Nanobody variants against Pseudoalteromonas heme oxygenase

The starting design is a 119-residue nanobody that sits against helices and loops of heme oxygenase from Pseudoalteromonas, using its CDR2 and CDR3 loops. All structures and binding outcomes here are computed predictions, not measurements.

Target sequence: MDMETIKENTLTAQFKAETTSIHDGLDKAIMTKRPFSSIERYALFLQVQLAFHITVAPLYHDKRFQDCIAGLAGMQRLDAVYDDLCDLSFKQQADEILKQYADKRTFSFEQGLAWLYVVEGSNLGAEYLLKAAKRIDLSETFGARHLAPAEQGRGAAWQQFSNSINKIELDDLQRKNALIAAQQAFSFVRELVDKTFA

Starting nanobody: QVQLQESGGGLVQPGGSLRLSCAASGFTISNSQMSWVRQAPGEGREWVSSIYGRIGLMYYADSVKGRFTIARDNVKNTLYLLMDSLKSDDTAVYYCARVRSGNSGSDSWGQGTQVTVSS

Co-folded model of the target and the binder:
Amino acid sequence: MDMETIKENTLTAQFKAETTSIHDGLDKAIMTKRPFSSIERYALFLQVQLAFHITVAPLYHDKRFQDCIAGLAGMQRLDAVYDDLCDLSFKQQADEILKQYADKRTFSFEQGLAWLYVVEGSNLGAEYLLKAAKRIDLSETFGARHLAPAEQGRGAAWQQFSNSINKIELDDLQRKNALIAAQQAFSFVRELVDKTFA
Amino acid sequence: QVQLQESGGGLVQPGGSLRLSCAASGFTISNSQMSWVRQAPGEGREWVSSIYGRIGLMYYADSVKGRFTIARDNVKNTLYLLMDSLKSDDTAVYYCARVRSGNSGSDSWGQGTQVTVSS
């Protein structure tokens, strides 16, 4: 078995392959909404982020995932998104999002794994979003802290997460279900974008 | 420097109650993920409960759900664990912990307080 075959069979490689198209479509849909053209539009983007982060928040404290992903609780950025909204004087809207989306969804193991992949993978692309936020006078300490790199760096943080989930043994049905769930996670975020920017 | 000091442990009968406290200094607990973790004799550490950041969302292990309540006082910078309906299985040293953000894995821990549940 060669190294290229091994890479193609890893869970994260399969997630990427199965979600590249829907991910690219989501990125385009978001940028069409011009989230960095004003503080008010950026706050709508933050509300999408908060709704997604509170929806997945239980996964970071779920023993099923904590047992196989080292340091999982510390990866969570929910508080950073909330604080970014508070910085911009949108606390009331943030509190409403938390009430609307907290504890509304349960996850199978495959669903939870896939949704963690999607939220954690978003940190790789956050470098470009942070640069855009800085052009409207935001920073890693005000309004855009959830876009900041992890302490060890974006690549190292992603490698740690990827290595953890690639060690998880899934049978063929579980892998198929995880890949479907990853597409569903992107679709969920797309629905949040469409609703929030409506 | 970060310091965590637990107190409030003791000997109680089954069905009894205790309130544990964890005084924090060197950081603001409202900006951190704070946890209670316990260790029974001869066993590994078991996560008990967490309170997350400024939002204050609370999470509990299944073994304590409905019996334990995590709380904090941001003015006193103190974390609490309110324990009701105590069972012999709850006998352990209880630790307060600050979970570092950013995947560092470098948590800060207190020295622990003993809780003993026996008739």
């Amino acid at each position: 078995m060669d190294m290229e075959t091994i890479k193609e069979n890893t869970l994260t490689a399969q997630f990427k392959a199965e979600t590249t198209s829907i991910h690219d479509g989501l990125d385009k849909a978001i940028m069409t909404k011009r989230p960095f053209s004003s503080i008010e539009r950026y706050a709508l983007f933050l509300q999408v982020q908060l709704a997604f982060h509170i929806t997945v928040a239980p996964l970071y404290h779920d023993k099923r995932f904590q047992d196989c992903i080292a340091g999982l609780a510390g990866m969570q950025r929910l508080d950073a998104v909330y604080d970014d909204l508070c910085d911009l004087s949108f606390k009331q809207q943030a509190d409403e999002i938390l009430k609307q989306y907290a504890d509304k969804r349960t996850f199978s193991f495959e669903q939870g794994l896939a949704w963690l992949y999607v939220v954690e993978g978003s940190n790789l692309g956050a470098e470009y979003l942070l640069k855009a936020a800085k052009r409207i006078d935001l920073s890693e300490t005000f309004g855009a802290r959830h876009l900041a790199p992890a302490e060890q760096g974006r690549g190292a943080a992603w490698q740690q997460f990827s290595n953890s989930i690639n060690k998880i043994e899934l049978d063929d049905l579980q892998r198929k279900n995880a890949l479907i769930a990853a597409q569903q996670a992107f679709s969920f975020v797309r629905e949040l974008v469409d609703k929030t920017f409506a | 420097q970060v310091q965590l000091q637990e107190s409030g442990g003791g000997l109680v009968q089954p069905g009894g109650s205790l309130r544990l406290s964890c005084a924090a200094s060197g950081f603001t607990i409202s900006n951190s993920q704070m946890s209670w973790v316990r260790q029974a004799p001869g066993e590994g550490r078991e996560w008990v409960s967490s309170i997350y950041g400024r939002i204050g969302l609370m999470y509990y292990a299944d073994s304590v759900k409905g019996r334990f309540t995590i709380a904090r006082d941001n003015v006193k910078n103190t974390l609490y664990l309110l324990m009701d309906s105590l069972k012999s299985d709850d006998t352990a040293v209880y630790y307060c912990a600050r979970v570092r953000s950013g995947n560092s894995g470098s948590d800060s821990w207190g020295q622990g307080t003993q809780v003993t549940v026996s008739s």

Numbering runs sequentially along each chain, without an antibody scheme. In the binder's CDR2, Y52 lies against target Q76, L78 and D79, hydrogen bonding to the backbone of the last two. R54 forms a salt bridge with target D83, I55 nestles against target L78, Y82 and L98, and Y59 rests on target H61. In CDR3, R100 pairs with target E151, and G102 shares a backbone hydrogen bond with target G74. All replacements are in the binder.

1. What does Y59->R/R100->N do to the starting design? Prediction: a large loss. The variant cannot be placed reliably, so its contacts are unknown. It gives up both the aromatic ring against target H61 and the positive charge facing target E151, and either could matter.

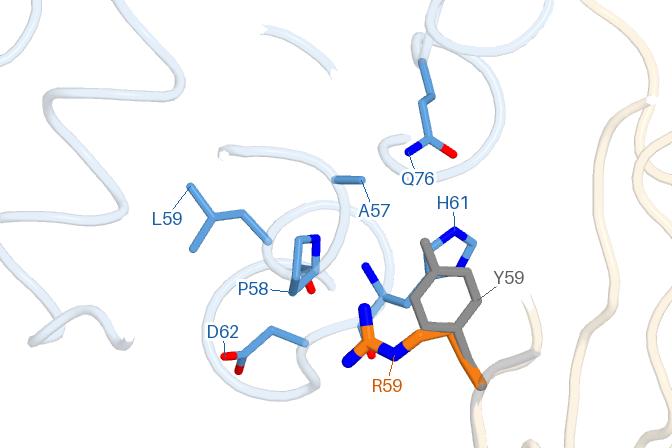
Y59->R, overlaid on the earlier pose near target P58 and H61, with the old side chain gray, the new one orange and target residues blue. Only one of the repeated predictions is pictured each time, with dashes for its possible hydrogen bonds; the text counts only contacts that most of the models share.

2. How does G53->F/G102->S fare? Prediction: a large loss, with no dependable pose. The glycines lay beside target D79 and G74, respectively. Added side chains may crowd these spots or restrict the loops, but the two effects cannot be separated.

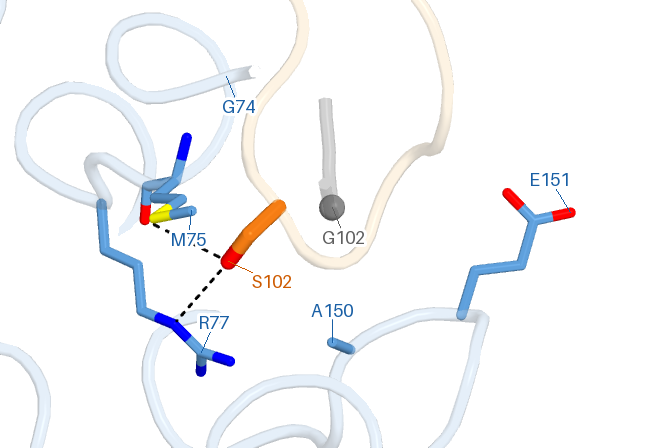
G102->S near target G74, R77 and E151.

3. What follows from Y59->S/R100->Y? Prediction: the loss is large, and the binder's placement is uncertain. Serine offers target H61 far less surface than the original ring, and neutral Y100 cannot form a salt bridge with target E151.

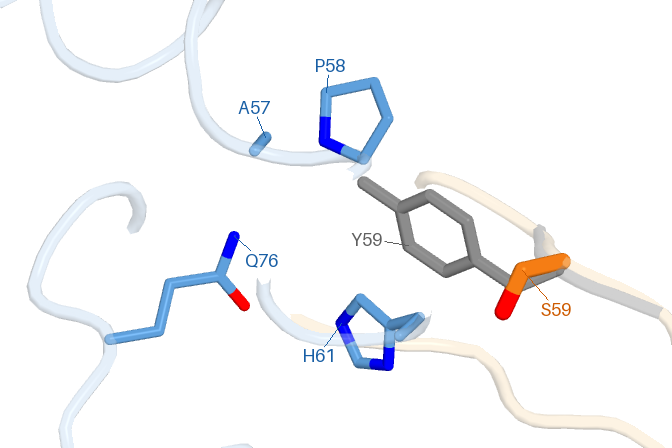
Y59->S, overlaid on the earlier pose near target A57, P58 and H61.

4. What about Y59->S/S104->N? Prediction: another large loss, again without a trustworthy pose. R100 remains this time, and S104 only grazed target E151 and Q152. Suspicion therefore falls on the missing Y59 ring, although that replacement is not tested alone.

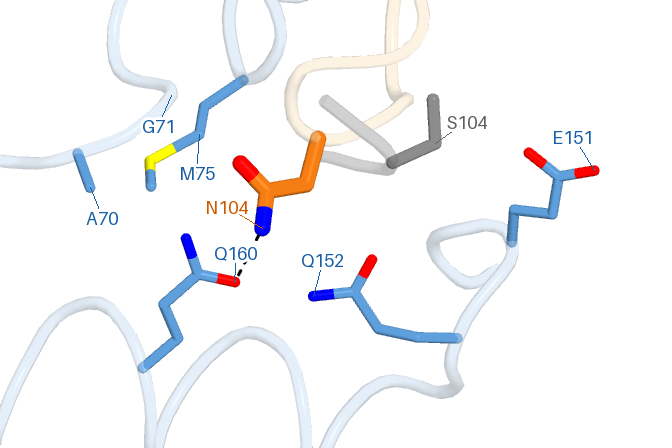
S104->N near target E151 and Q152.

5. How does Y59->N/N103->S compare with the start? Prediction: a large loss. No clear pose emerges. N103 merely brushed target Q152, whereas Y59 lay against target H61, where a small amide is plausibly a poor substitute for a ring.

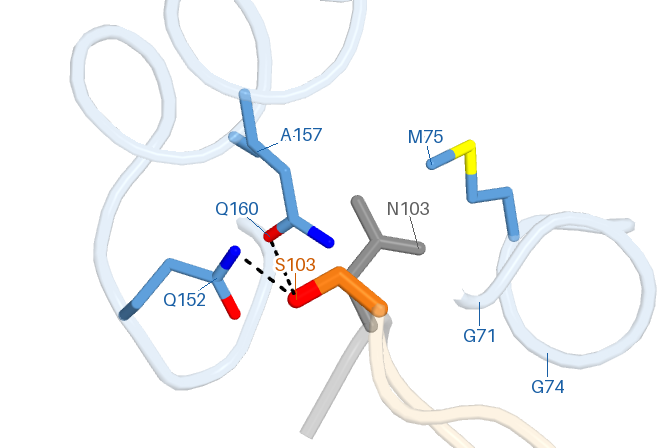
N103->S near target G74, M75 and Q152.

6. What happens with Y59->A/R100->G? Prediction: a loss, though a milder one. These small residues cannot reproduce the ring contact with target H61 or the salt bridge with target E151. Without a reliable pose, the smaller penalty goes unexplained. The start remains the best design so far.

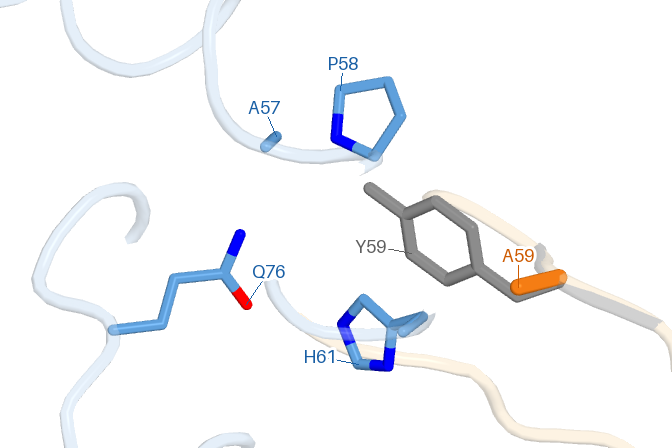
Y59->A, overlaid on the earlier pose near target P58 and H61.

7. Where does V99->I/G102->M lead? Prediction: a large gain, and both replacements are carried forward. V99 hardly reached target G74, while the larger I99 rests on target A73. M102 keeps the backbone bond to target G74, adds one to target E151 and lies against target R77, whose long side chain can suit a flexible, nonpolar neighbour. Q33 also meets target A73, and the G105 backbone bonds to target E151. A closer CDR3 fit probably helps, but neither replacement can take sole credit.

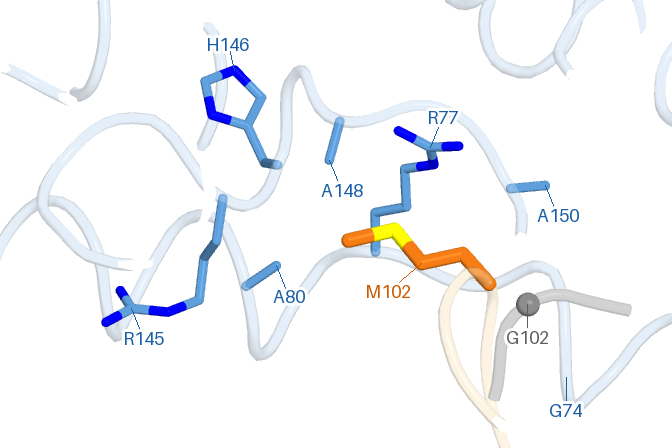
G102->M near target G74, R77 and A150.

8. What does N103->E/G105->N do to this new design? Prediction: a large loss. N103 lightly touched the target loop from A148 to E151, and E103 now puts a negative charge against target E151, suggesting repulsion. N105 loses the glycine's bond to that glutamate. Y52 also trades its bonds to the target backbone for bonds to target H61 and Q76.

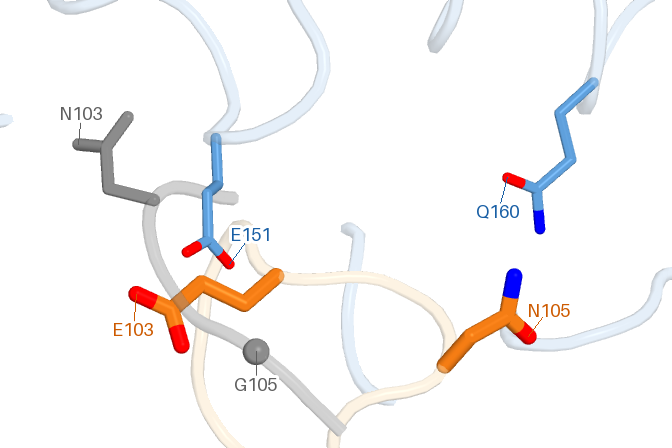
N103->E/G105->N near target E151 and Q160, with the old binder overlaid on the new pose.

9. How does I55->L/L57->I turn out? Prediction: a loss against the trial 7 design. L55 still meets target Y82 and L98 but leaves L78, while binder position 57 stays marginal to target I54 and L78. M102 exchanges its backbone bond with target E151 for one with target Q76. Contacts are both gained and lost, leaving no clear cause.

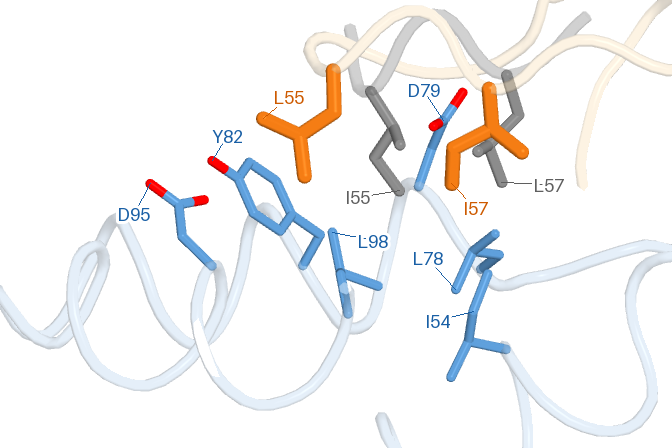
I55->L/L57->I near target I54, L78, Y82 and L98.

10. What comes of R54->K/G105->Q? Prediction: the loss is large, and no pose is dependable. Lysine keeps the charge but lacks the forked, hydrogen bonding tip that arginine offered target D83. Glutamine may hinder the backbone approach that G105 made to target E151. Either could contribute.

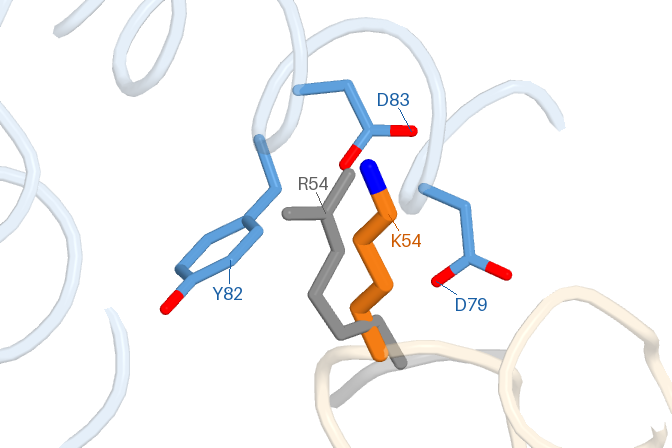
R54->K near target D79, Y82 and D83.

11. What is the effect of I55->A/M102->G? Prediction: a large loss, so trial 7 still supplies the best design so far. A55 retains target Y82 but no longer reaches L78 or L98. G102 keeps its bond to target G74 while giving up target R77 and E151. Shrinking both side chains probably leaves too little surface buried.

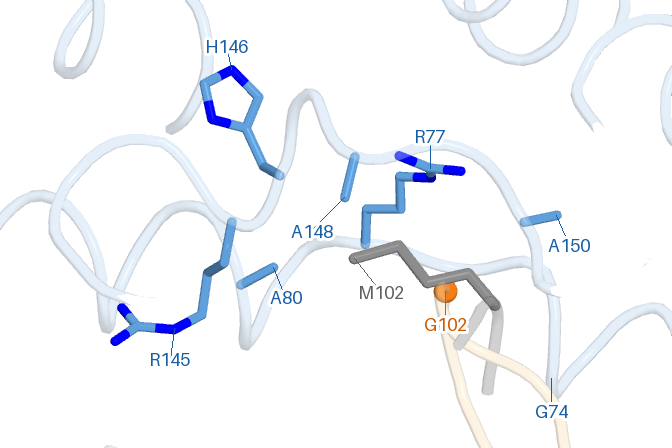
M102->G near target G74, R77 and A150.

12. How does S50->G/I55->T compare? Prediction: a gain, making this the best design so far. G50 drops a faint contact with target H61. T55, branched like isoleucine but smaller and more polar, keeps target Y82 and L98 while leaving L78. Y52 now touches and hydrogen bonds to target H61, letting go of target L78, and the G53 backbone bonds to target D79. The benefit may come from CDR2 settling differently.

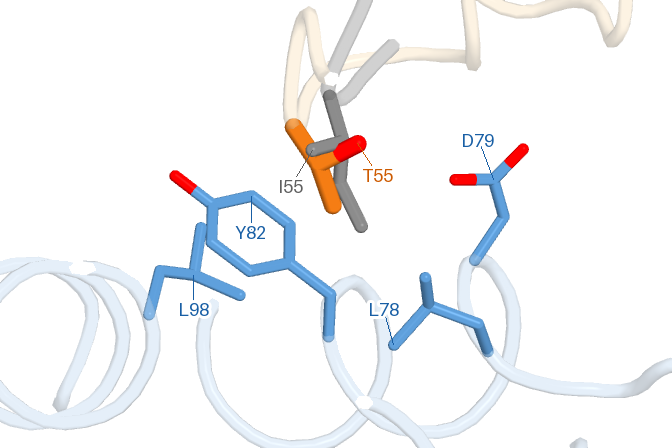
I55->T near target L78, D79, Y82 and L98.

13. What happens on adding Q33->V/T55->I? Prediction: a large loss. Valine cannot make the hydrogen bond that Q33 gave the backbone of target A73. I55 regains target L78, but G53 loses its bond to target D79, N103 leaves target A150, and S104 loses its bond to target E151. The recovered packing apparently does not compensate.

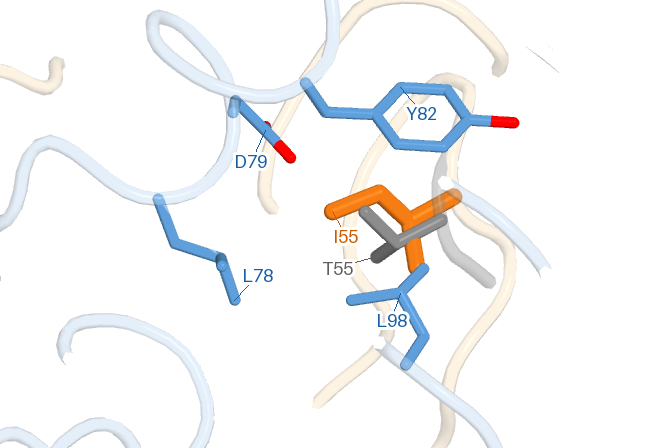
T55->I near target L78, D79, Y82 and L98.

14. And Q33->V/G50->S, also made from the trial 12 design? Prediction: a gain, and both replacements are kept. V33 again gives up the bond to target A73 and only skims target Q76 and D79, while S50 brushes target H61. The benefit may be indirect, since Y52 regains target L78 and R54 adds packing and a backbone bond to target D79. Q33->V appears in both a predicted loss and a predicted gain, so the accompanying residues at binder positions 50 and 55 seem to matter.

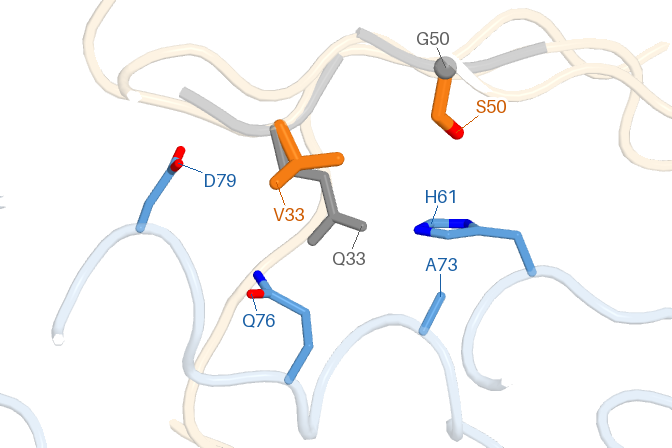
Q33->V/G50->S near target H61, A73, Q76 and D79.

15. What does Y52->I/R54->Y bring? Prediction: a large loss, with the binder's placement unresolved. Y52 spanned target H61, Q76, L78 and D79, and isoleucine has neither its ring nor its hydroxyl. Tyrosine at binder position 54 cannot maintain the salt bridge to target D83. Two likely anchors go at once.

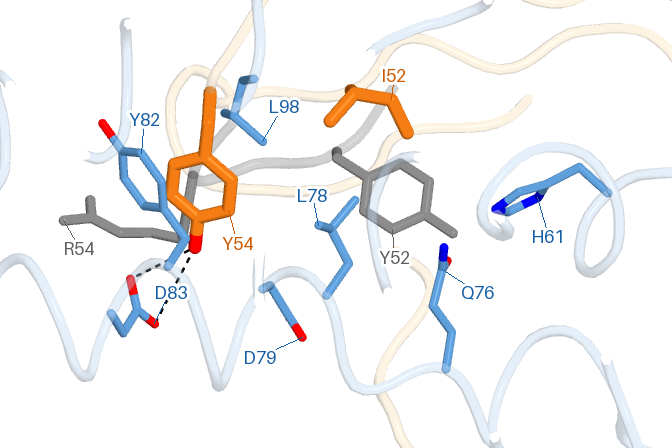
Y52->I/R54->Y near target H61, L78, D79 and D83.

16. How does R54->T/M102->D fare? Prediction: a large loss against the trial 14 design. T54 hydrogen bonds to target D79 and D83 but forfeits the salt bridge. D102 loses methionine's contact with target R77 and the backbone bonds to target G74 and Q76. Despite opposite charges, it forms no salt bridge with R77. Either replacement could explain the result.

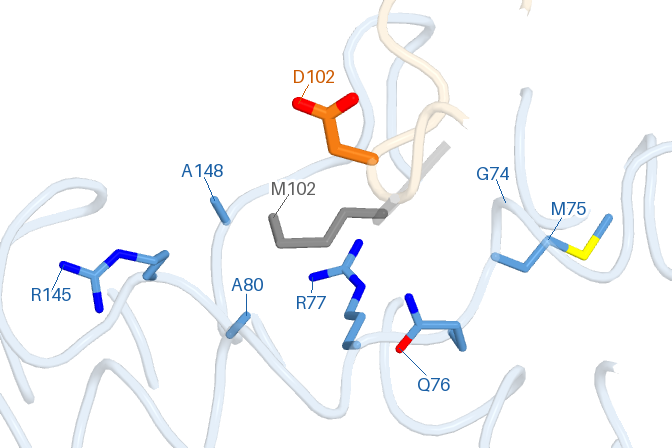
M102->D near target G74, Q76 and R77.

The best design overall comes from trial 14, a large predicted gain over the start with a confidently modelled interface. It carries Q33->V/I55->T/V99->I/G102->M, with position 50 back at serine.

Final nanobody: QVQLQESGGGLVQPGGSLRLSCAASGFTISNSVMSWVRQAPGEGREWVSSIYGRTGLMYYADSVKGRFTIARDNVKNTLYLLMDSLKSDDTAVYYCARIRSMNSGSDSWGQGTQVTVSS

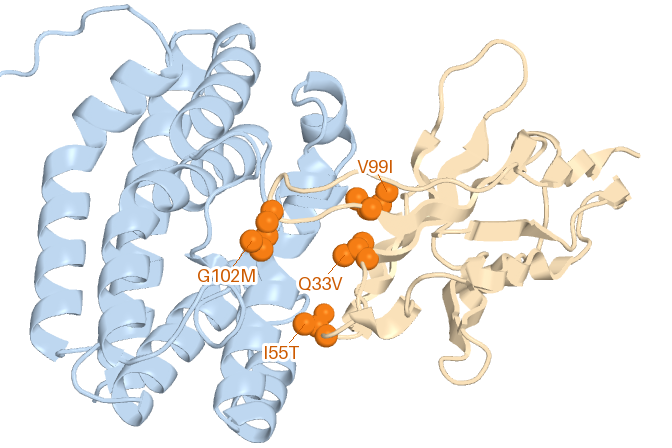
The final complex, with the target pale blue, the binder pale orange and side chains that differ from the start as orange spheres.

The predictions favor a binder that grips this target with two loops. In CDR2, they favor aromatic Y52 and Y59 around target H61, joined by framework W47, and arginine at 54 facing the acidic target D79 and D83. Binder position 55 suits a compact, branched side chain: in the final model, threonine meets target L78, Y82 and L98 and hydrogen bonds to D79.

In CDR3, they favor nonpolar I99 against target A73 and M102 against target R77, with binder residues 102 to 105 hydrogen bonding to target G74, Q76 and E151, largely through backbone atoms. They disfavor removing the rings at binder positions 52 and 59, replacing R54, R100 or G105, cutting position 55 down to alanine, and placing acidic side chains at 102 or 103 near target E151. Because replacements come in pairs, each single-position preference remains an inference.